The starting design was a nanobody against a DUF2489 domain-containing protein from Micrococcaceae, sitting on a largely helical surface with all three CDRs and part of its framework.

Target: MRRLSDVELEIIENGEDDWVLFAHVMGIVADSSRTTLSEPEVLEIASSVCLDLCESGFAKLGRYTDKEAFVAWPESGAELRRRLRNEIDHPPRGIDRELNLMRIMVDILPEGLRAWKQEP

Starting nanobody: EVQLLESGGGLVQPGGSLRLSCAASGFISRSAIMSWVRQAPGKGPEWVSGIMMGKTHTYYADSVKGRFTISRDNSKNTLYLQMNSLRAEDTAVYYCARVMVDDTKIFYDYRGQGTLVTVSS

Folding the sequences together gives this model.
Amino acid sequence: MRRLSDVELEIIENGEDDWVLFAHVMGIVADSSRTTLSEPEVLEIASSVCLDLCESGFAKLGRYTDKEAFVAWPESGAELRRRLRNEIDHPPRGIDRELNLMRIMVDILPEGLRAWKQEP
Amino acid sequence: EVQLLESGGGLVQPGGSLRLSCAASGFISRSAIMSWVRQAPGKGPEWVSGIMMGKTHTYYADSVKGRFTISRDNSKNTLYLQMNSLRAEDTAVYYCARVMVDDTKIFYDYRGQGTLVTVSS
């Protein structure tokens, strides 16, 4: 089992009771830095952290549905990175950039929750 | 079940200020992003601002950046919206809500009746 960074632990903790918004991950990343990060820097780090969690089997990226259910994106690996960048860069019509970052969801999987609870 | 109660609205002149409150009772997840949403007469709901319940990060619509400030007092389970430099176009009923966004729809999970802000000479 790989070690979890402080940022990853906080993301997983926030996902115990509900899904985590990509906008929320960006907030955690920005708050964790001692220096002020630019928005592009925050986006890149938040993207990398989410993708690392997915690669570890700790999370899935996806979207919310009108039935209050999570639907995971089917992509993995390099295709998942491309998918995430596309969703960030191309908001659906009528959805501004801030709401678009709230539309992308992170679902914390049972293995991620177990890893979080096992950290000393 | 969460209950949300908005207050602090009223009649104010352009350039004036108001502070809205949203008192919550019941459980709100620390992972939730709580928001202020407004609905002007004859228009659909407009997201105004959001704050993460467990963090200090705040989000604003472009139309209110630099004029409005969202905050939270965890000890009182209360969400605030400080509105400065008010304009006629800010006239609306203001709600606090958890906002969810699907591909083509914005879902507002709120339980209060809202609080009316009227900005008029």

Numbering is sequential along each chain. The binder's Ile33, Trp47 and Val101 covered a hydrophobic patch around target Leu21, Leu99 and Met102. CDR2 lay along the target helix running from Ala23 through Asp31, while CDR3 formed salt bridges with target residues including Arg63, Asp66 and Arg103. All structures and binding outcomes here were predicted by computer, not measured.

Round 1 tested F27R/S29G in CDR1. Phe27 had no stable target contact, and Ser29 only grazed target Asp17 and Asp18. The variant was predicted to bind worse, so the start remained the running best. It could not be placed reliably on the target, perhaps because the old residues helped hold the loop in shape.

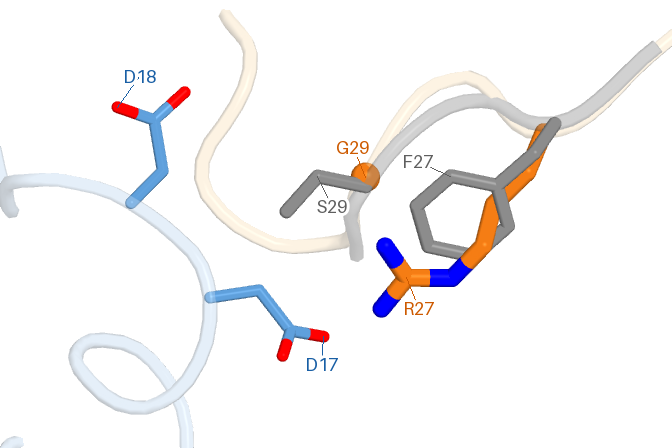
F27R/S29G laid onto the earlier pose, with old side chains in gray, new ones in orange and target Asp17 and Asp18 in blue. Dashes in these pictures mark polar contacts in a single prediction; the description keeps to bonds found in a majority of the models.

Round 2 made D103L in CDR3, where Asp103 formed salt bridges with target Arg63 and Arg103. Predicted affinity was essentially unchanged, and the mutation was not kept. Leucine rested against Arg63, and binder Ile106 reached target Ile95, so added packing may have offset the lost charge pairs.

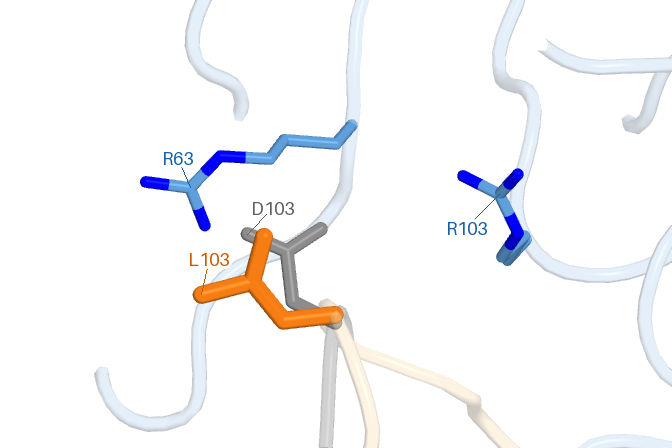
D103L beside target Arg63 and Arg103.

Round 3 introduced S31N/I33W in CDR1. Ser31 brushed target Asn14, Asp18, Trp19 and His24, while Ile33 lay against target Leu21 and Met102. This variant was predicted to bind much more tightly and became the running best. Asn31 hydrogen-bonded to Asn14 and leaned on His24, and Trp33 added target Ala23 to isoleucine's contacts. Fuller coverage of the hydrophobic patch and the new hydrogen bond plausibly outweighed a lost salt bridge between binder Arg98 and target Asp18, though neither mutation was added alone.

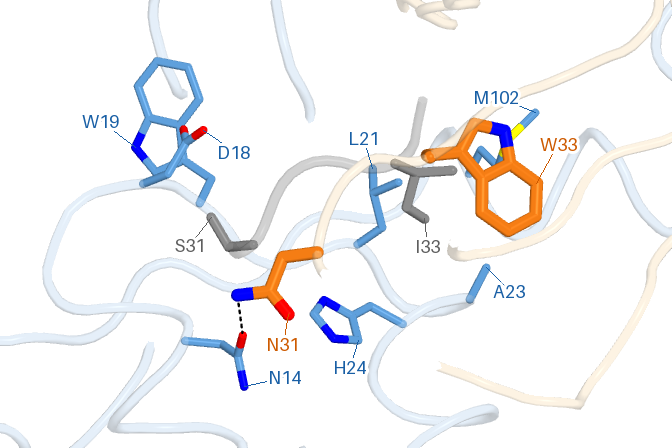
S31N/I33W among target Asn14, Leu21, Ala23, His24 and Met102.

Round 4 tried K55V in CDR2. Lys55 paired with target Glu10 and lay across target His24, Gly27 and Ile28. Predicted binding held about level, and lysine stayed. Valine preserved the packing without the salt bridge, while binder Arg30 gained a salt bridge to target Glu13 and a hydrogen bond to target Asn14, which may have compensated.

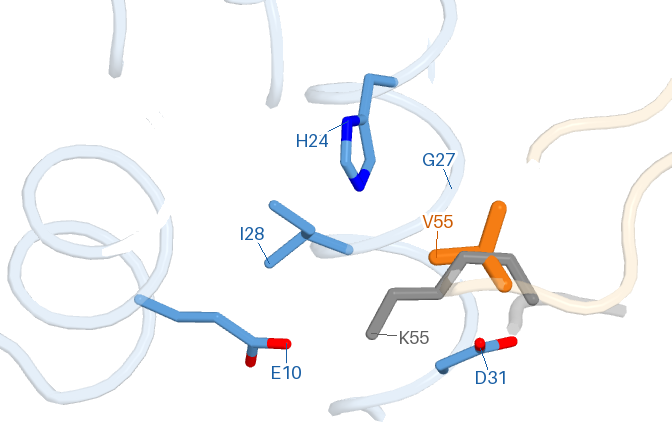
K55V with target Glu10, His24, Gly27 and Ile28.

Round 5 combined T56N/Y59F in CDR2. Thr56 hydrogen-bonded to target Asp31 through both backbone and side chain. Tyr59 hydrogen-bonded to the backbone of target Ala23 and contacted target Glu98 and Leu101. Predicted affinity fell sharply, and the pair was dropped. The pose shifted, leaving Asn56 scarcely in reach of Asp31 and Phe59 touching only Ala23. Both mutations removed a hydroxyl, and the lost hydrogen bonds probably loosened CDR2's hold on the helix.

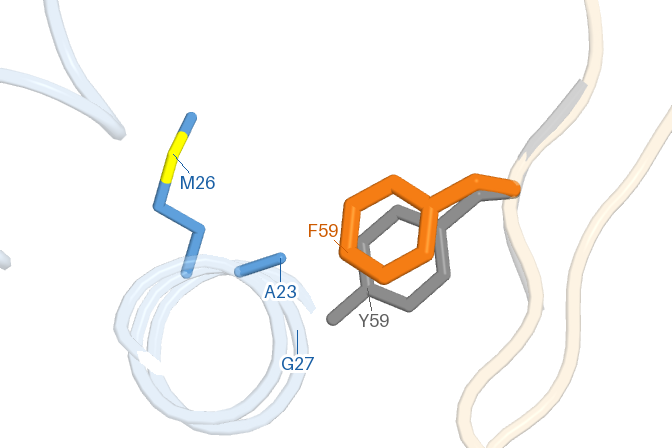
Y59F near target Ala23, Met26 and Gly27, with the old binder laid onto the new pose.

Round 6 tested Y59W/F107G, replacing that same tyrosine along with CDR3's Phe107, which rested on target Asp66. The variant was expected to be a much weaker binder and was set aside. Trp59 only skimmed target Ala23, Gly107 made no lasting contact, and framework contacts with target Asp96 disappeared. Losing the tyrosine's hydrogen bond, the phenylalanine's packing, or both could account for this.

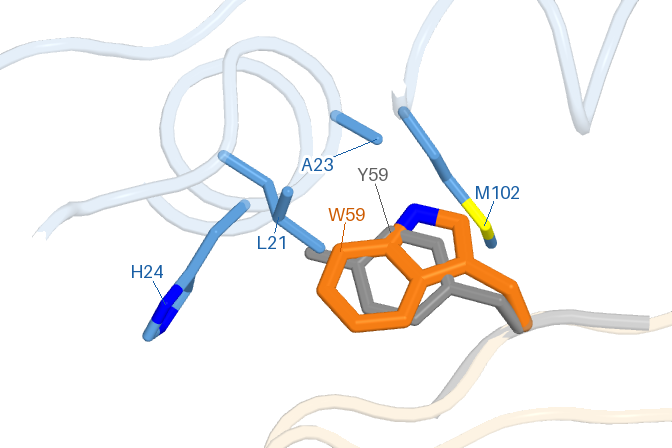
Y59W near target Leu21, Ala23, His24 and Met102, with the old binder superposed on the new pose.

Round 7 made W33D, exchanging the ring that covered target Leu21, Ala23 and Met102. The mutation was predicted to diminish binding greatly, so tryptophan was retained. No dependable pose emerged. A short, charged side chain would likely leave this nonpolar patch uncovered and be costly to bury.

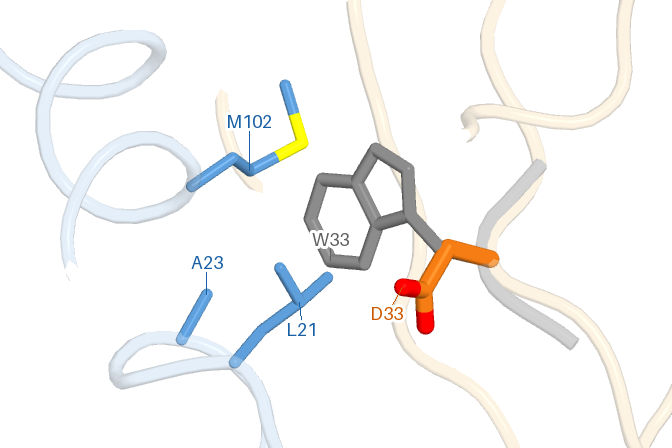
W33D laid onto the earlier pose, beside target Leu21, Ala23 and Met102.

Round 8 paired T56Y/K105Y. Thr56 held its hydrogen bonds to target Asp31, and Lys105 in CDR3 lightly touched target Asp66. The variant was predicted to bind far worse and was not carried forward. Its placement was uncertain, so contacts could not explain the result. As in round 5, losing Thr56 may have mattered, but a second mutation was present both times.

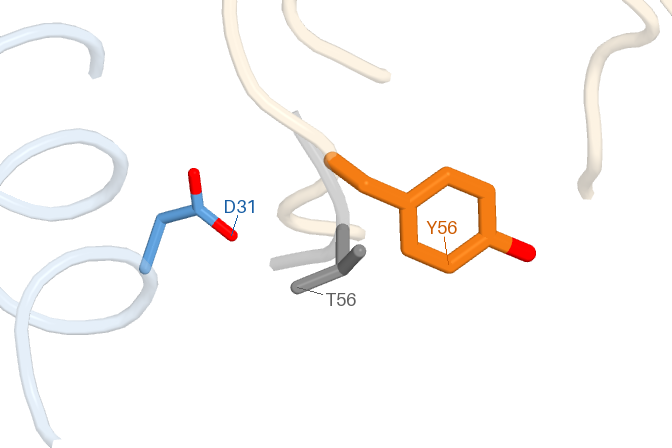
T56Y beside target Asp31.

Round 9 tested D102G in CDR3. Asp102 formed a salt bridge with target Arg63, lay against target Tyr64 and Thr65, and hydrogen-bonded to the backbone of target Asp66, close to that residue's negative charge. Predicted affinity rose, making this the running best. Gly102 made only faint contact, but binder Asp103 now met Thr65 and formed a backbone hydrogen bond with Asp66. Glycine's flexibility may have let the loop settle. Relief of repulsion was a less certain explanation, since Asp103 now sat near Asp66 itself.

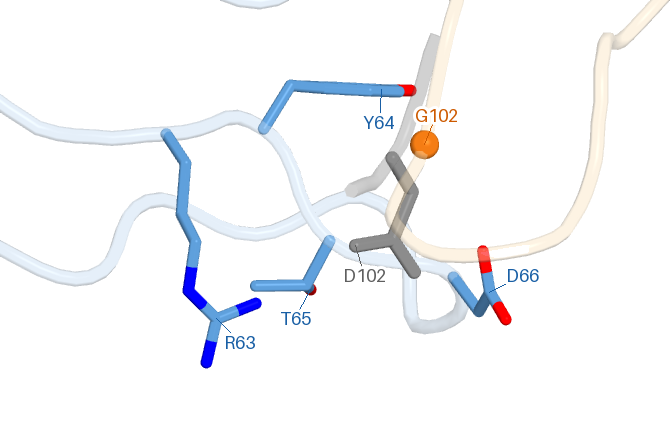
D102G with target Arg63, Tyr64, Thr65 and Asp66.

Round 10 applied K55V to this background, where Lys55 bridged to target Glu10 and contacted target Gly27, Ile28 and Asp31. It was predicted to bind more weakly and was rejected. Valine sat against target His24, Gly27 and Ile28, but the Arg30 contacts of round 4 were not gained, which may have left the lost salt bridge uncompensated.

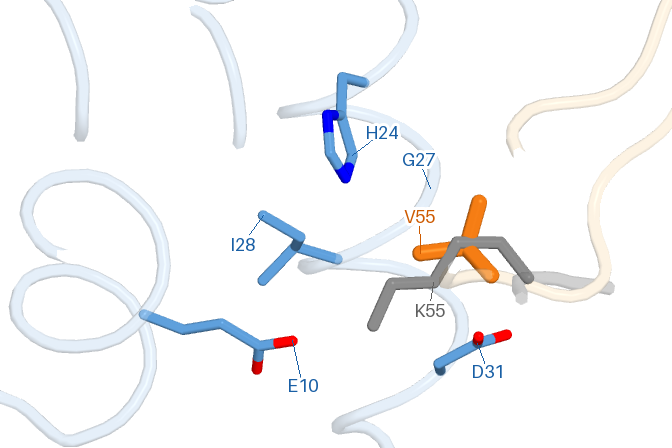
K55V near target Glu10, His24, Gly27, Ile28 and Asp31.

Round 11 made M52I in CDR2, where Met52 leaned on target His24. The mutation was predicted to boost binding and joined the running best. Isoleucine touched the same histidine, so the contacts offered no clear explanation. A stiffer, branched side chain may simply have cost less to hold in place.

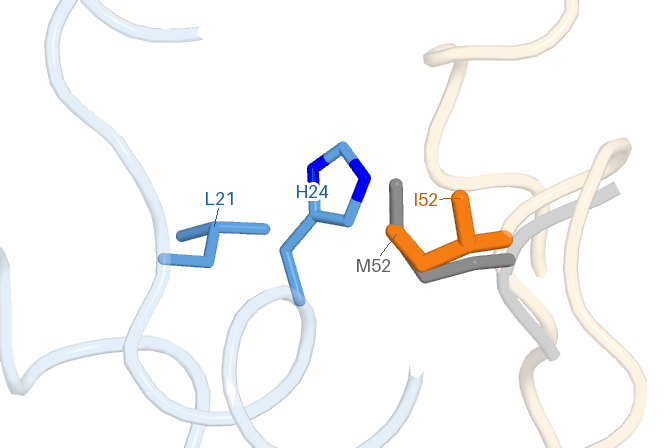
M52I beside target Leu21 and His24.

Round 12 tried I52T/F107Y. Ile52 contacted target His24, and Phe107 lay over target Tyr64, Asp66 and Glu68. Predicted affinity fell steeply, and neither mutation was kept. Thr52 still touched His24 and Tyr107 gained hydrogen bonds to Asp66, but binder Asn31 lost its contacts and Thr56 lost its backbone bond to target Asp31. A smaller, polar residue at 52 may have unsettled that side of the interface, although the tyrosine could also have contributed.

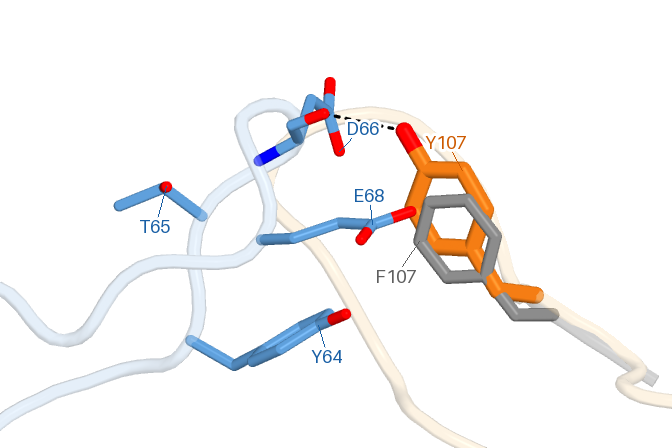
F107Y with target Tyr64, Thr65, Asp66 and Glu68.

Round 13 tested K55V alongside Ile52, with Lys55 making the same contacts as before round 10. The variant was expected to be a weaker binder, and lysine remained. Valine touched target Gly27 and Ile28, but the Glu10 salt bridge was gone, as were binder contacts with target Glu39 and Asp96. This again suggested that the charge pair mattered when nothing replaced it.

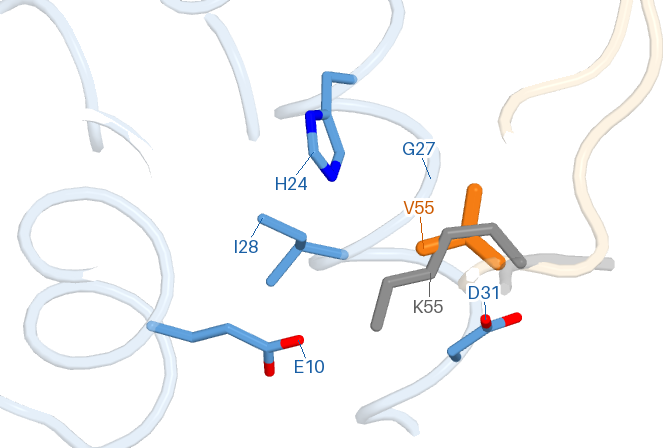
K55V among target Glu10, Gly27, Ile28 and Asp31.

Round 14 made N31D, where binder Asn31 hydrogen-bonded to target Asn14 and rested on target His24. Predicted affinity hardly moved, so asparagine stayed. Aspartate kept the His24 contact without the hydrogen bond, suggesting that this bond contributed little.

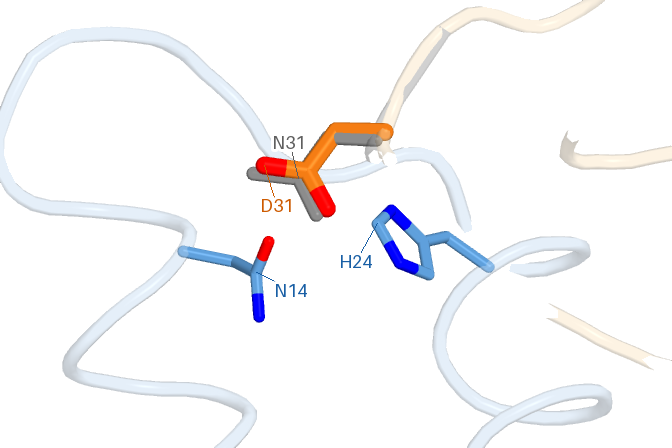
N31D beside target Asn14 and His24.

Round 15 tested H57I in CDR2. His57 touched target Ala30 and hydrogen-bonded to target Glu39. The variant was predicted to bind better and became the running best. Ile57 settled against target Met26 and Gly27, binder Lys55 reached target His24, and framework Lys65 formed a salt bridge with Glu39. Isoleucine probably suited this nonpolar stretch of helix, while Lys65 supplied the polar partner.

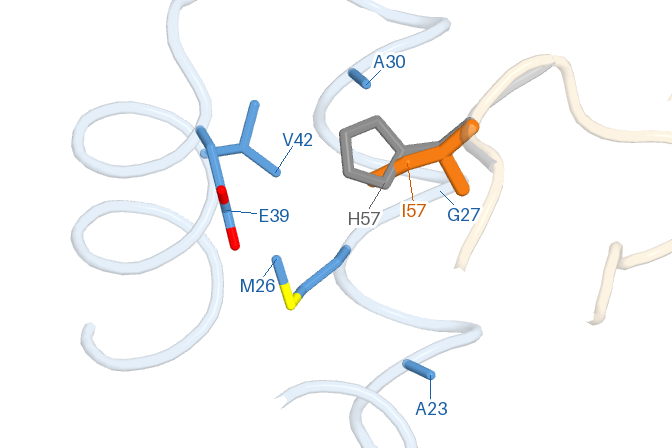
H57I with target Met26, Gly27, Ala30 and Glu39.

The best design overall carried S31N/I33W/M52I/H57I/D102G. It was predicted to bind much more tightly than the start, with a confidently modelled interface.

Final nanobody: EVQLLESGGGLVQPGGSLRLSCAASGFISRNAWMSWVRQAPGKGPEWVSGIIMGKTITYYADSVKGRFTISRDNSKNTLYLQMNSLRAEDTAVYYCARVMVGDTKIFYDYRGQGTLVTVSS

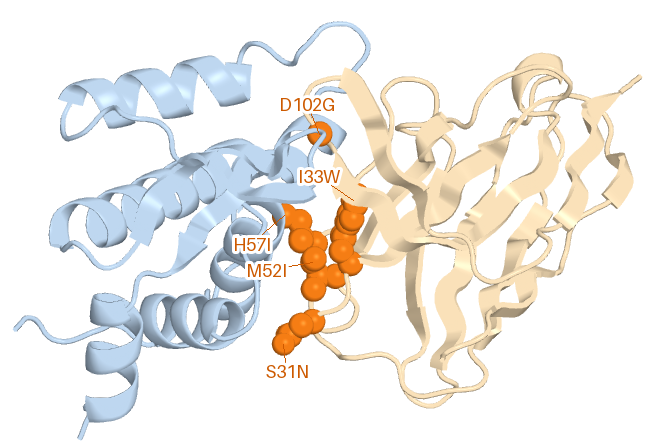
The whole final complex, with the target in pale blue, the binder in pale orange and side chains that differ from the start as orange spheres.

Against this target, the predictions favored a large aromatic at binder position 33 over target Leu21 and Met102, with Trp47 and Val101 covering the area around target Leu99. Along the target helix they favored branched hydrophobic residues at 52 and 57, flanked by polar anchors: binder Lys55 to target Glu10, Thr56 to target Asp31, and Tyr59 to the backbone of target Ala23. In CDR3 they favored glycine at 102, with Phe107 retained against target Tyr64. Position 31 accepted asparagine or aspartate, and 103 tolerated leucine in the starting background.

The predictions argued against aspartate at 33 and against removing the charge at 55 without compensation. Replacing Thr56, Tyr59 or Phe107, making 52 polar, or altering Phe27 and Ser29 also looked unfavorable, although that evidence came only from paired mutations.